# Minibinder swaps against a bacterial YdhG-like domain-containing protein

The target was a bacterial YdhG-like domain-containing protein.

Target sequence: MADNKTKPTDVPIDAYLASVEPPVRRQDAQVVMAMMKRISGEEARMWGPSIIGFGCHSYVYESGRSGETPRIAFSPRKPQLVLYVGASAPETVALLPALGKHTTGKGCLYIKKLADVDMAVLEQIVQLAFDRRV

Starting binder: SFFEDELDSDDFYRYLARVLGRNPERIFIFQMQLTDDDEAQREILRRLRERGLTRAAEKFRRFFGVQ

The structures and all effects on binding described here came from prediction, so they are plausible estimates and not measurements.

## Around the target's Tyr61

Round 1 made the swap F30H, and predicted affinity was lower than for the starting design, which stayed the incumbent. In binder helix 2, Phe30 had rested against the target's Tyr59. Histidine kept that contact and added a hydrogen bond to the target's Tyr61, but the binder's Phe12 lost its hold on that same ring. A polar group may have been a poor fit in this aromatic cluster.

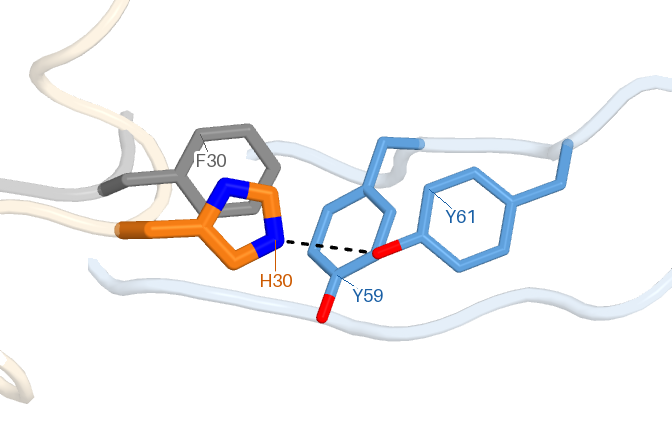
F30H beside the target's Tyr59 and Tyr61, with the old side chain gray, the new one orange and target residues blue. Dashes in these pictures mark polar contacts in a single prediction; the description keeps to bonds found in a majority of the models.

D11S/F30L, in round 2, was expected to be a much weaker binder. No reliable complex emerged, so only the old contacts offered clues. The binder's Asp11, in helix 1, had lain against the target's Tyr61, hydrogen-bonded to Glu62 and Ser63, and formed a salt bridge with Arg65. Serine lacks that reach and charge, while leucine at binder position 30 offers no ring to the target's Tyr59. Either swap could have been responsible.

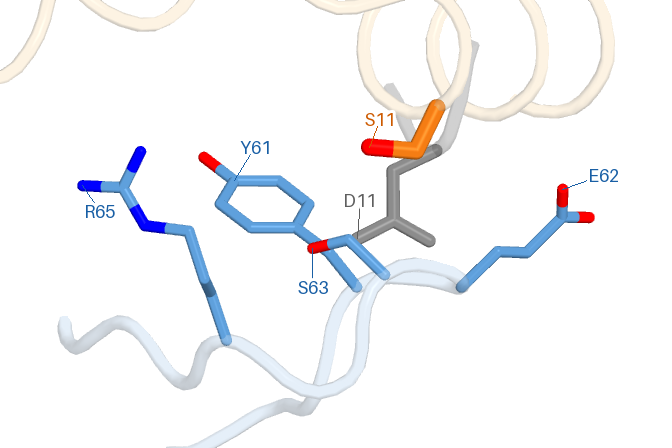
D11S with the target's Tyr61, Glu62, Ser63 and Arg65.

With E6K in round 3, predicted affinity was far lower. Glu6, in the binder's N-terminal loop, had packed against and hydrogen-bonded to the target's Tyr61 while pairing with its Arg65. Lysine gave up these interactions and placed a positive charge near the arginine, so repulsion probably compounded the loss.

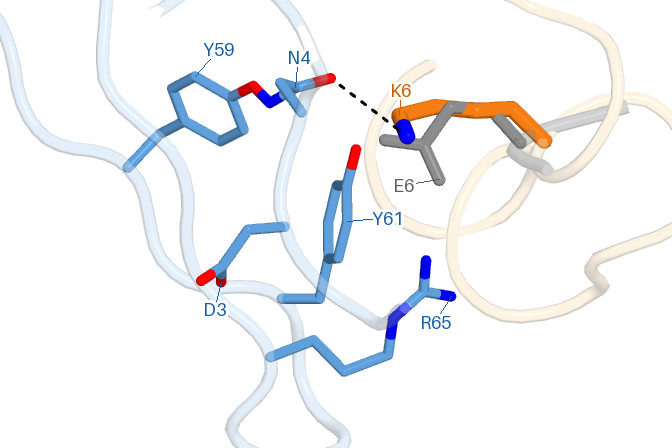
E6K among the target's Asn4, Tyr59, Tyr61 and Arg65.

## The target's N-terminal loop and aromatic surface

Round 4 brought Q33V/L34A and a design expected to bind more weakly. In binder helix 2, Gln33 had leaned on the target's Thr6, and Leu34 had grazed its Lys106. Neither smaller replacement kept a lasting contact. The binder also shifted, and its Glu6 and Phe12 stopped packing against the target's Tyr61, suggesting that the cost spread beyond the swapped sites.

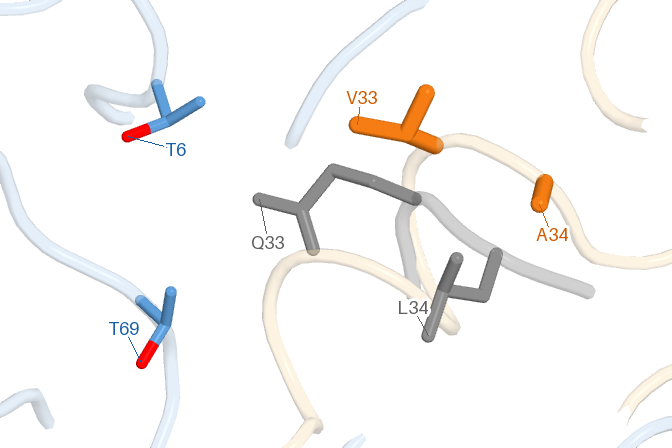
Q33V/L34A near the target's Thr6 and Thr69.

Predicted affinity was lower for S1F in round 5. The binder's Ser1 had had no regular partner, whereas phenylalanine met the target's Trp47 and made a main-chain hydrogen bond with Glu68. However, the binder's Phe2 left the target's Thr6, and the binder's Asp11 lost its links to the target's Glu62 backbone and Arg65. The new contacts apparently did not repay those displaced.

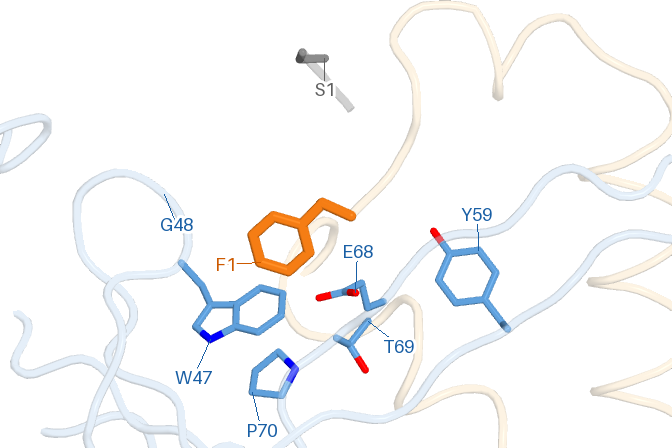
S1F with the target's Trp47 and Glu68, the old binder overlaid on the new pose.

Round 6 tested R14H/Y15V in binder helix 1, and the result was expected to be a far weaker binder. Arg14 had only brushed the target's Glu62, but Tyr15 had lain across the target's Tyr59 and Tyr61. The variant could not be placed with confidence. Losing a broad ring to a short, branched valine was the likelier cause, although the swaps were not tested separately.

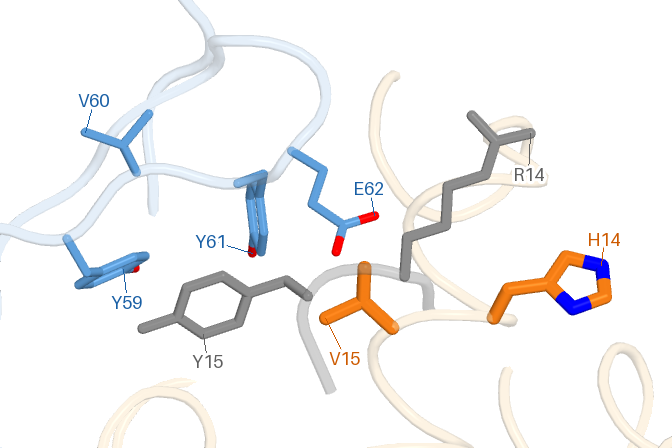
R14H/Y15V beside the target's Tyr59, Val60, Tyr61 and Glu62.

## The Tyr84 face and the Arg65 edge

T35A/Q41A followed in round 7 and gave higher predicted affinity, becoming the incumbent. Thr35, in binder helix 2, had sat against the target's Tyr84 and Cys108. Alanine gave up that packing, and its backbone hydrogen-bonded to the target's Lys106. In binder helix 3, Gln41 had touched the same lysine, while Ala41 had no persistent contact. Smaller side chains may have let the backbone settle better, but neither swap could be credited alone.

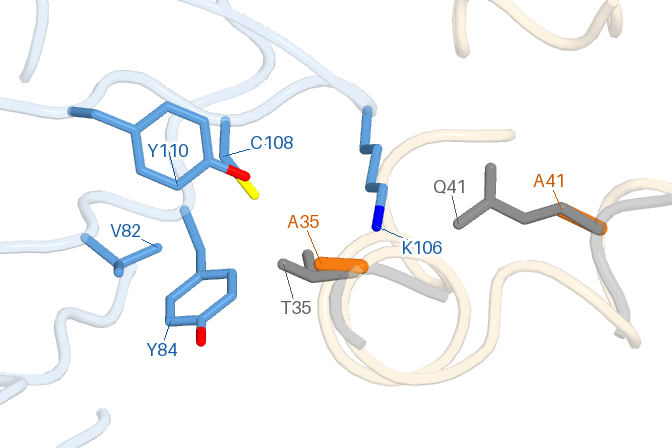
T35A/Q41A with the target's Tyr84, Lys106 and Cys108.

In round 8, E6Q was expected to be a much stronger binder, and it joined the two alanines in the new incumbent. Glutamine kept the hydrogen bond to the target's Tyr61 and lay along Arg65 without the former salt bridge. The binder's Asp5 now paired with that arginine, while the binder's Ser1 and Phe2 engaged the target's Lys5 and Asn4, respectively. A neutral amide plausibly eased crowding of negative charges in this acidic binder loop without introducing the repulsion suspected for lysine.

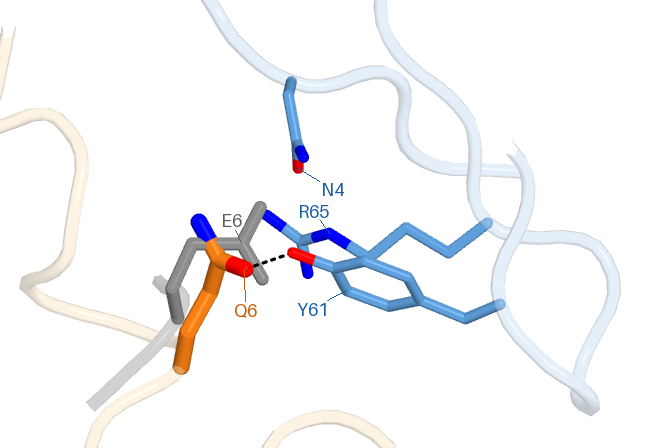
E6Q with the target's Asn4, Tyr61 and Arg65.

For L16I/M32F, round 9 returned a far lower predicted affinity. Leu16, in binder helix 1, had made no sustained target contact, but Met32 in helix 2 had nestled among the target's Ile51, Pro70 and Tyr84. The variant had no dependable binding mode. A rigid ring might not fit where flexible methionine did, or the beta-branched isoleucine might have disturbed the binder's own fold.

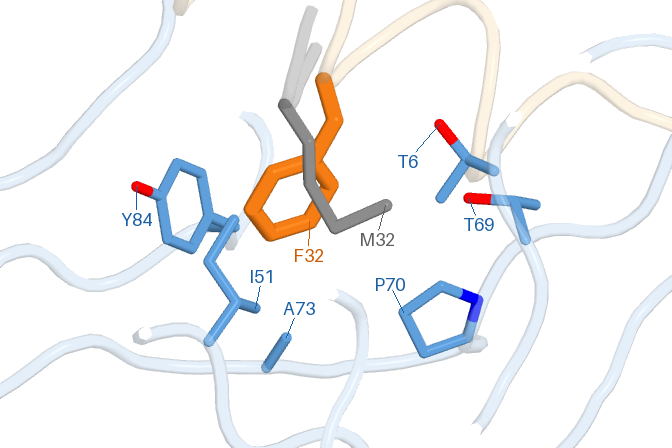
L16I/M32F at binder position 32, overlaid on the earlier pose with the target's Ile51, Pro70 and Tyr84.

## The binder's N-terminal region and the Arg132 side

Round 10 combined Q6E/E25G, for an expected binder much weaker than the incumbent. With glutamate back at position 6, the binder's Asp5 lost the target's Arg65 and its Ser1 lost the target's Lys5. Glu25, in binder helix 2, had packed against the target's Ala89 and Arg132 and formed a salt bridge with the latter. Glycine scarcely reached the target. Undoing round 8 could by itself explain a large drop, so the cost of glycine remained uncertain.

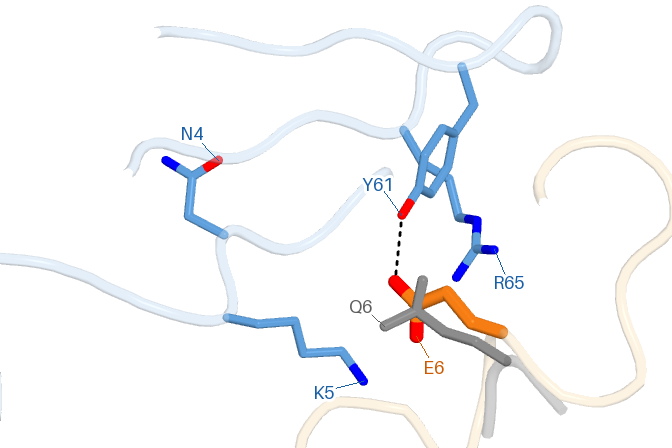
The Q6E swap with the target's Asn4, Lys5, Tyr61 and Arg65.

Predicted affinity was much lower with E4L in round 11. The binder's Glu4 had only skimmed the target's Lys5, and leucine found no steady partner. Hydrogen bonds from the binder's Ser1 and Asp11 to the target's Lys5 and Glu62, respectively, also disappeared. So faint an original contact did not explain the size of the effect, though an acidic residue may have helped position the loop.

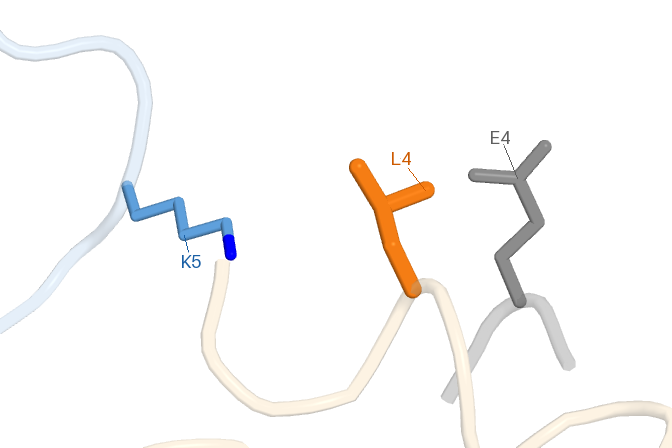
E4L next to the target's Lys5.

The round 12 swap, F12N, was expected to make a far weaker binder. Asparagine in binder helix 1 still touched the target's Tyr61, as phenylalanine had. Yet the binder moved, and its Ser1, Phe2 and Gln6 lost contacts with the target's Lys5, Asn4 and Arg65, respectively. The large nonpolar ring had probably helped set the register of this region.

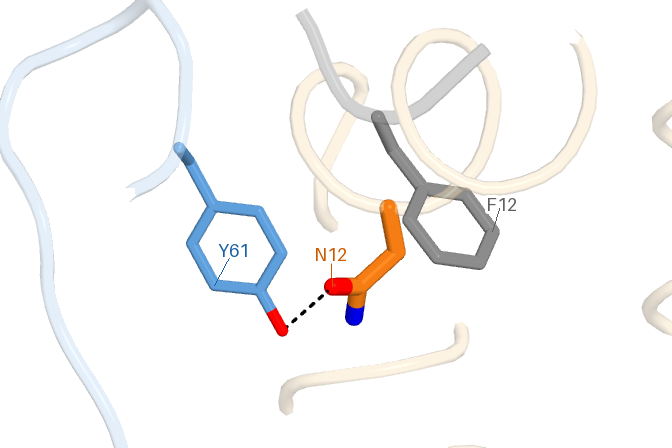
F12N against the target's Tyr61.

E25M came in round 13, with much lower predicted affinity. Methionine packed against the target's His57, Arg71 and Arg132, but could not reproduce the salt bridge from the binder's Glu25 to Arg132. It also removed a like-charge approach to the target's Glu91, with no net benefit. The charged pairing seemed to be worth more than the new packing.

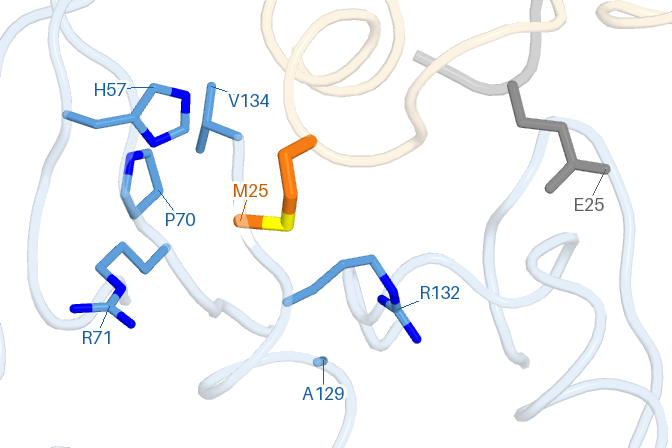
E25M with the target's His57, Arg71 and Arg132, the old binder superposed on the new pose.

## Helix 2 and its neighbours

Round 14 introduced F28I, which was expected to bind much more weakly. The binder's Phe28 had spread over the target's Gly86, Ser88, Ala89 and Arg132. Isoleucine contacted the target's Ile72 and Tyr84 instead, and contacts at the binder's N-terminus were rearranged. A flat ring presumably covered this patch of mostly small residues better than a branched side chain could.

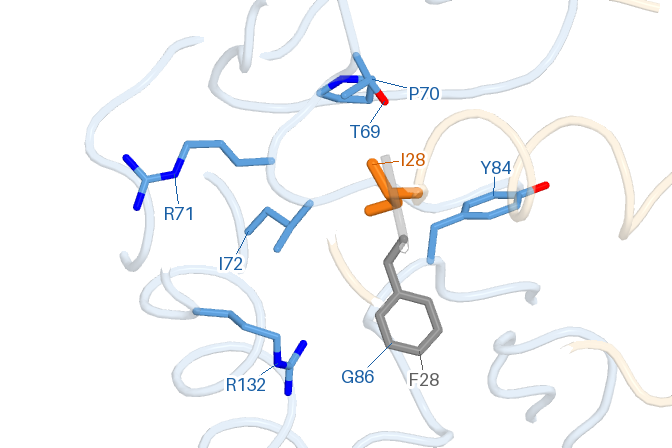
F28I among the target's Ile72, Tyr84, Gly86 and Arg132.

With F30Y in round 15, predicted affinity was far lower. In the incumbent, the binder's Phe30 packed against the target's Tyr59 and Tyr61. Tyrosine traded this packing for a hydrogen bond to Tyr61, and the binder's Phe28 lost touch with the target's Ala89. As with histidine, the new hydrogen bond came with a poorer prediction, suggesting that this site preferred a nonpolar ring.

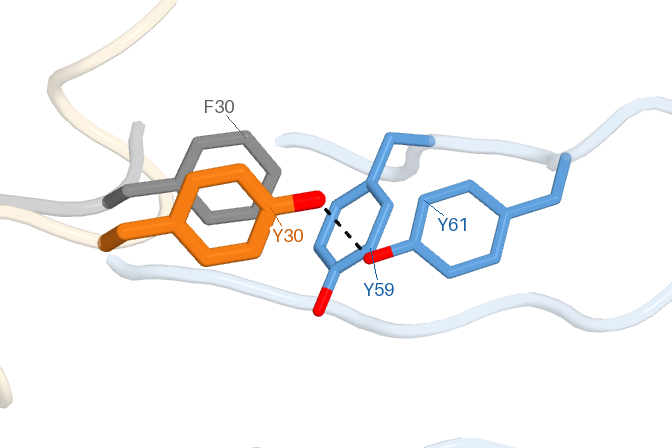
F30Y beside the target's Tyr59 and Tyr61.

D5F/A35Q, in round 16, gave a design expected to be a much weaker binder. Phenylalanine at binder position 5 forfeited the salt bridge to the target's Arg65 and hardly touched it. The binder's Gln35 reached the target's Lys5 and Ile51, in place of alanine's backbone bond to Lys106, and the whole binder shifted. Lost charge, added bulk or both could have been responsible.

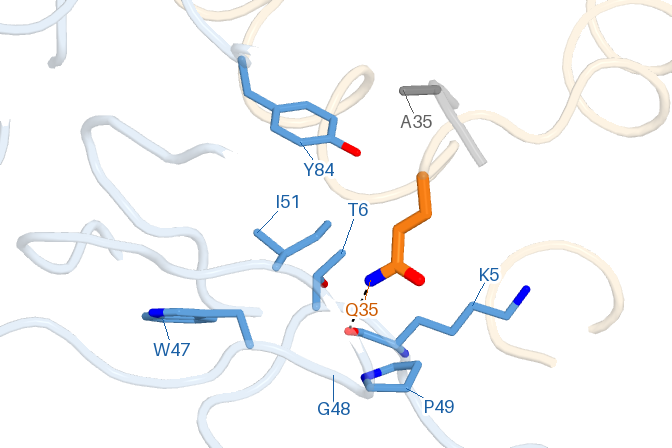
The A35Q swap with the target's Lys5 and Ile51, the old binder overlaid on the new pose.

Round 17 paired F12L/E25D, and predicted affinity was much lower. The binder's Leu12 made only glancing contact with the target's Tyr61. Its Asp25 still touched the target's Ala89 but no longer paired with Arg132, presumably being too short despite keeping the charge. Both changes echoed earlier results at these positions, though their shares could not be separated.

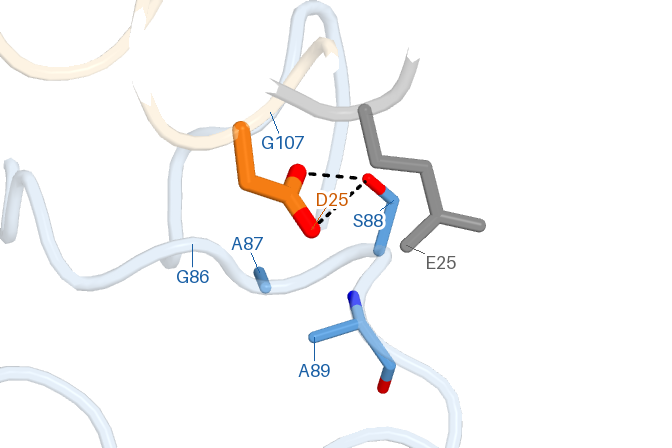
The E25D swap near the target's Gly86, Ser88 and Ala89, the old binder superposed on the new pose.

## The whole interface

The best design was the incumbent from round 8, carrying E6Q/T35A/Q41A. It had a confidently modelled interface and a far higher predicted affinity than the start.

Final binder: SFFEDQLDSDDFYRYLARVLGRNPERIFIFQMQLADDDEAAREILRRLRERGLTRAAEKFRRFFGVQ

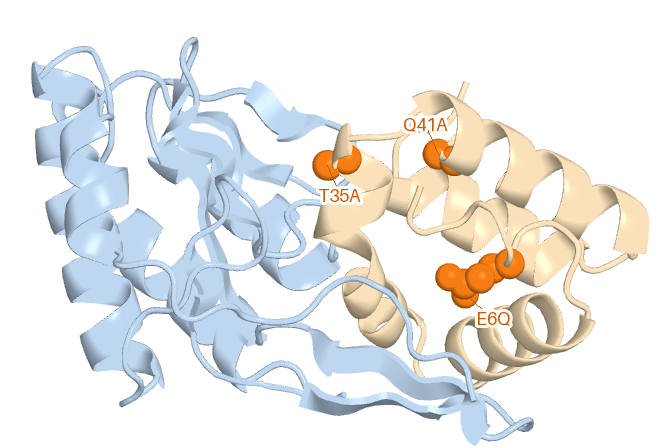
The final complex, with the target pale blue, the binder pale orange and the side chains that differ from the start as orange spheres.

The predictions favored an aromatic cluster around the target's Tyr59 and Tyr61, with phenylalanine at binder positions 12 and 30, and a flat Phe28 over the target's Gly86, Ser88 and Ala89. Beside the target's Arg65, they preferred neutral glutamine at binder position 6, with the binder's Asp5 supplying the charge. They also favored keeping the binder's Glu4 and a full-length glutamate at position 25 to reach the target's Arg132.

Evidence from paired swaps was less certain. It supported the binder's Asp11 and Tyr15 by the target's Tyr61, flexible Met32 by the target's Tyr84, and alanines at binder positions 35 and 41 near the target's Lys106.

The changes to avoid, on these predictions, were a positive charge at binder position 6, polar groups at 12 or 30, a bulky residue at 1, and giving up the ring at 28 or the salt bridge at 25.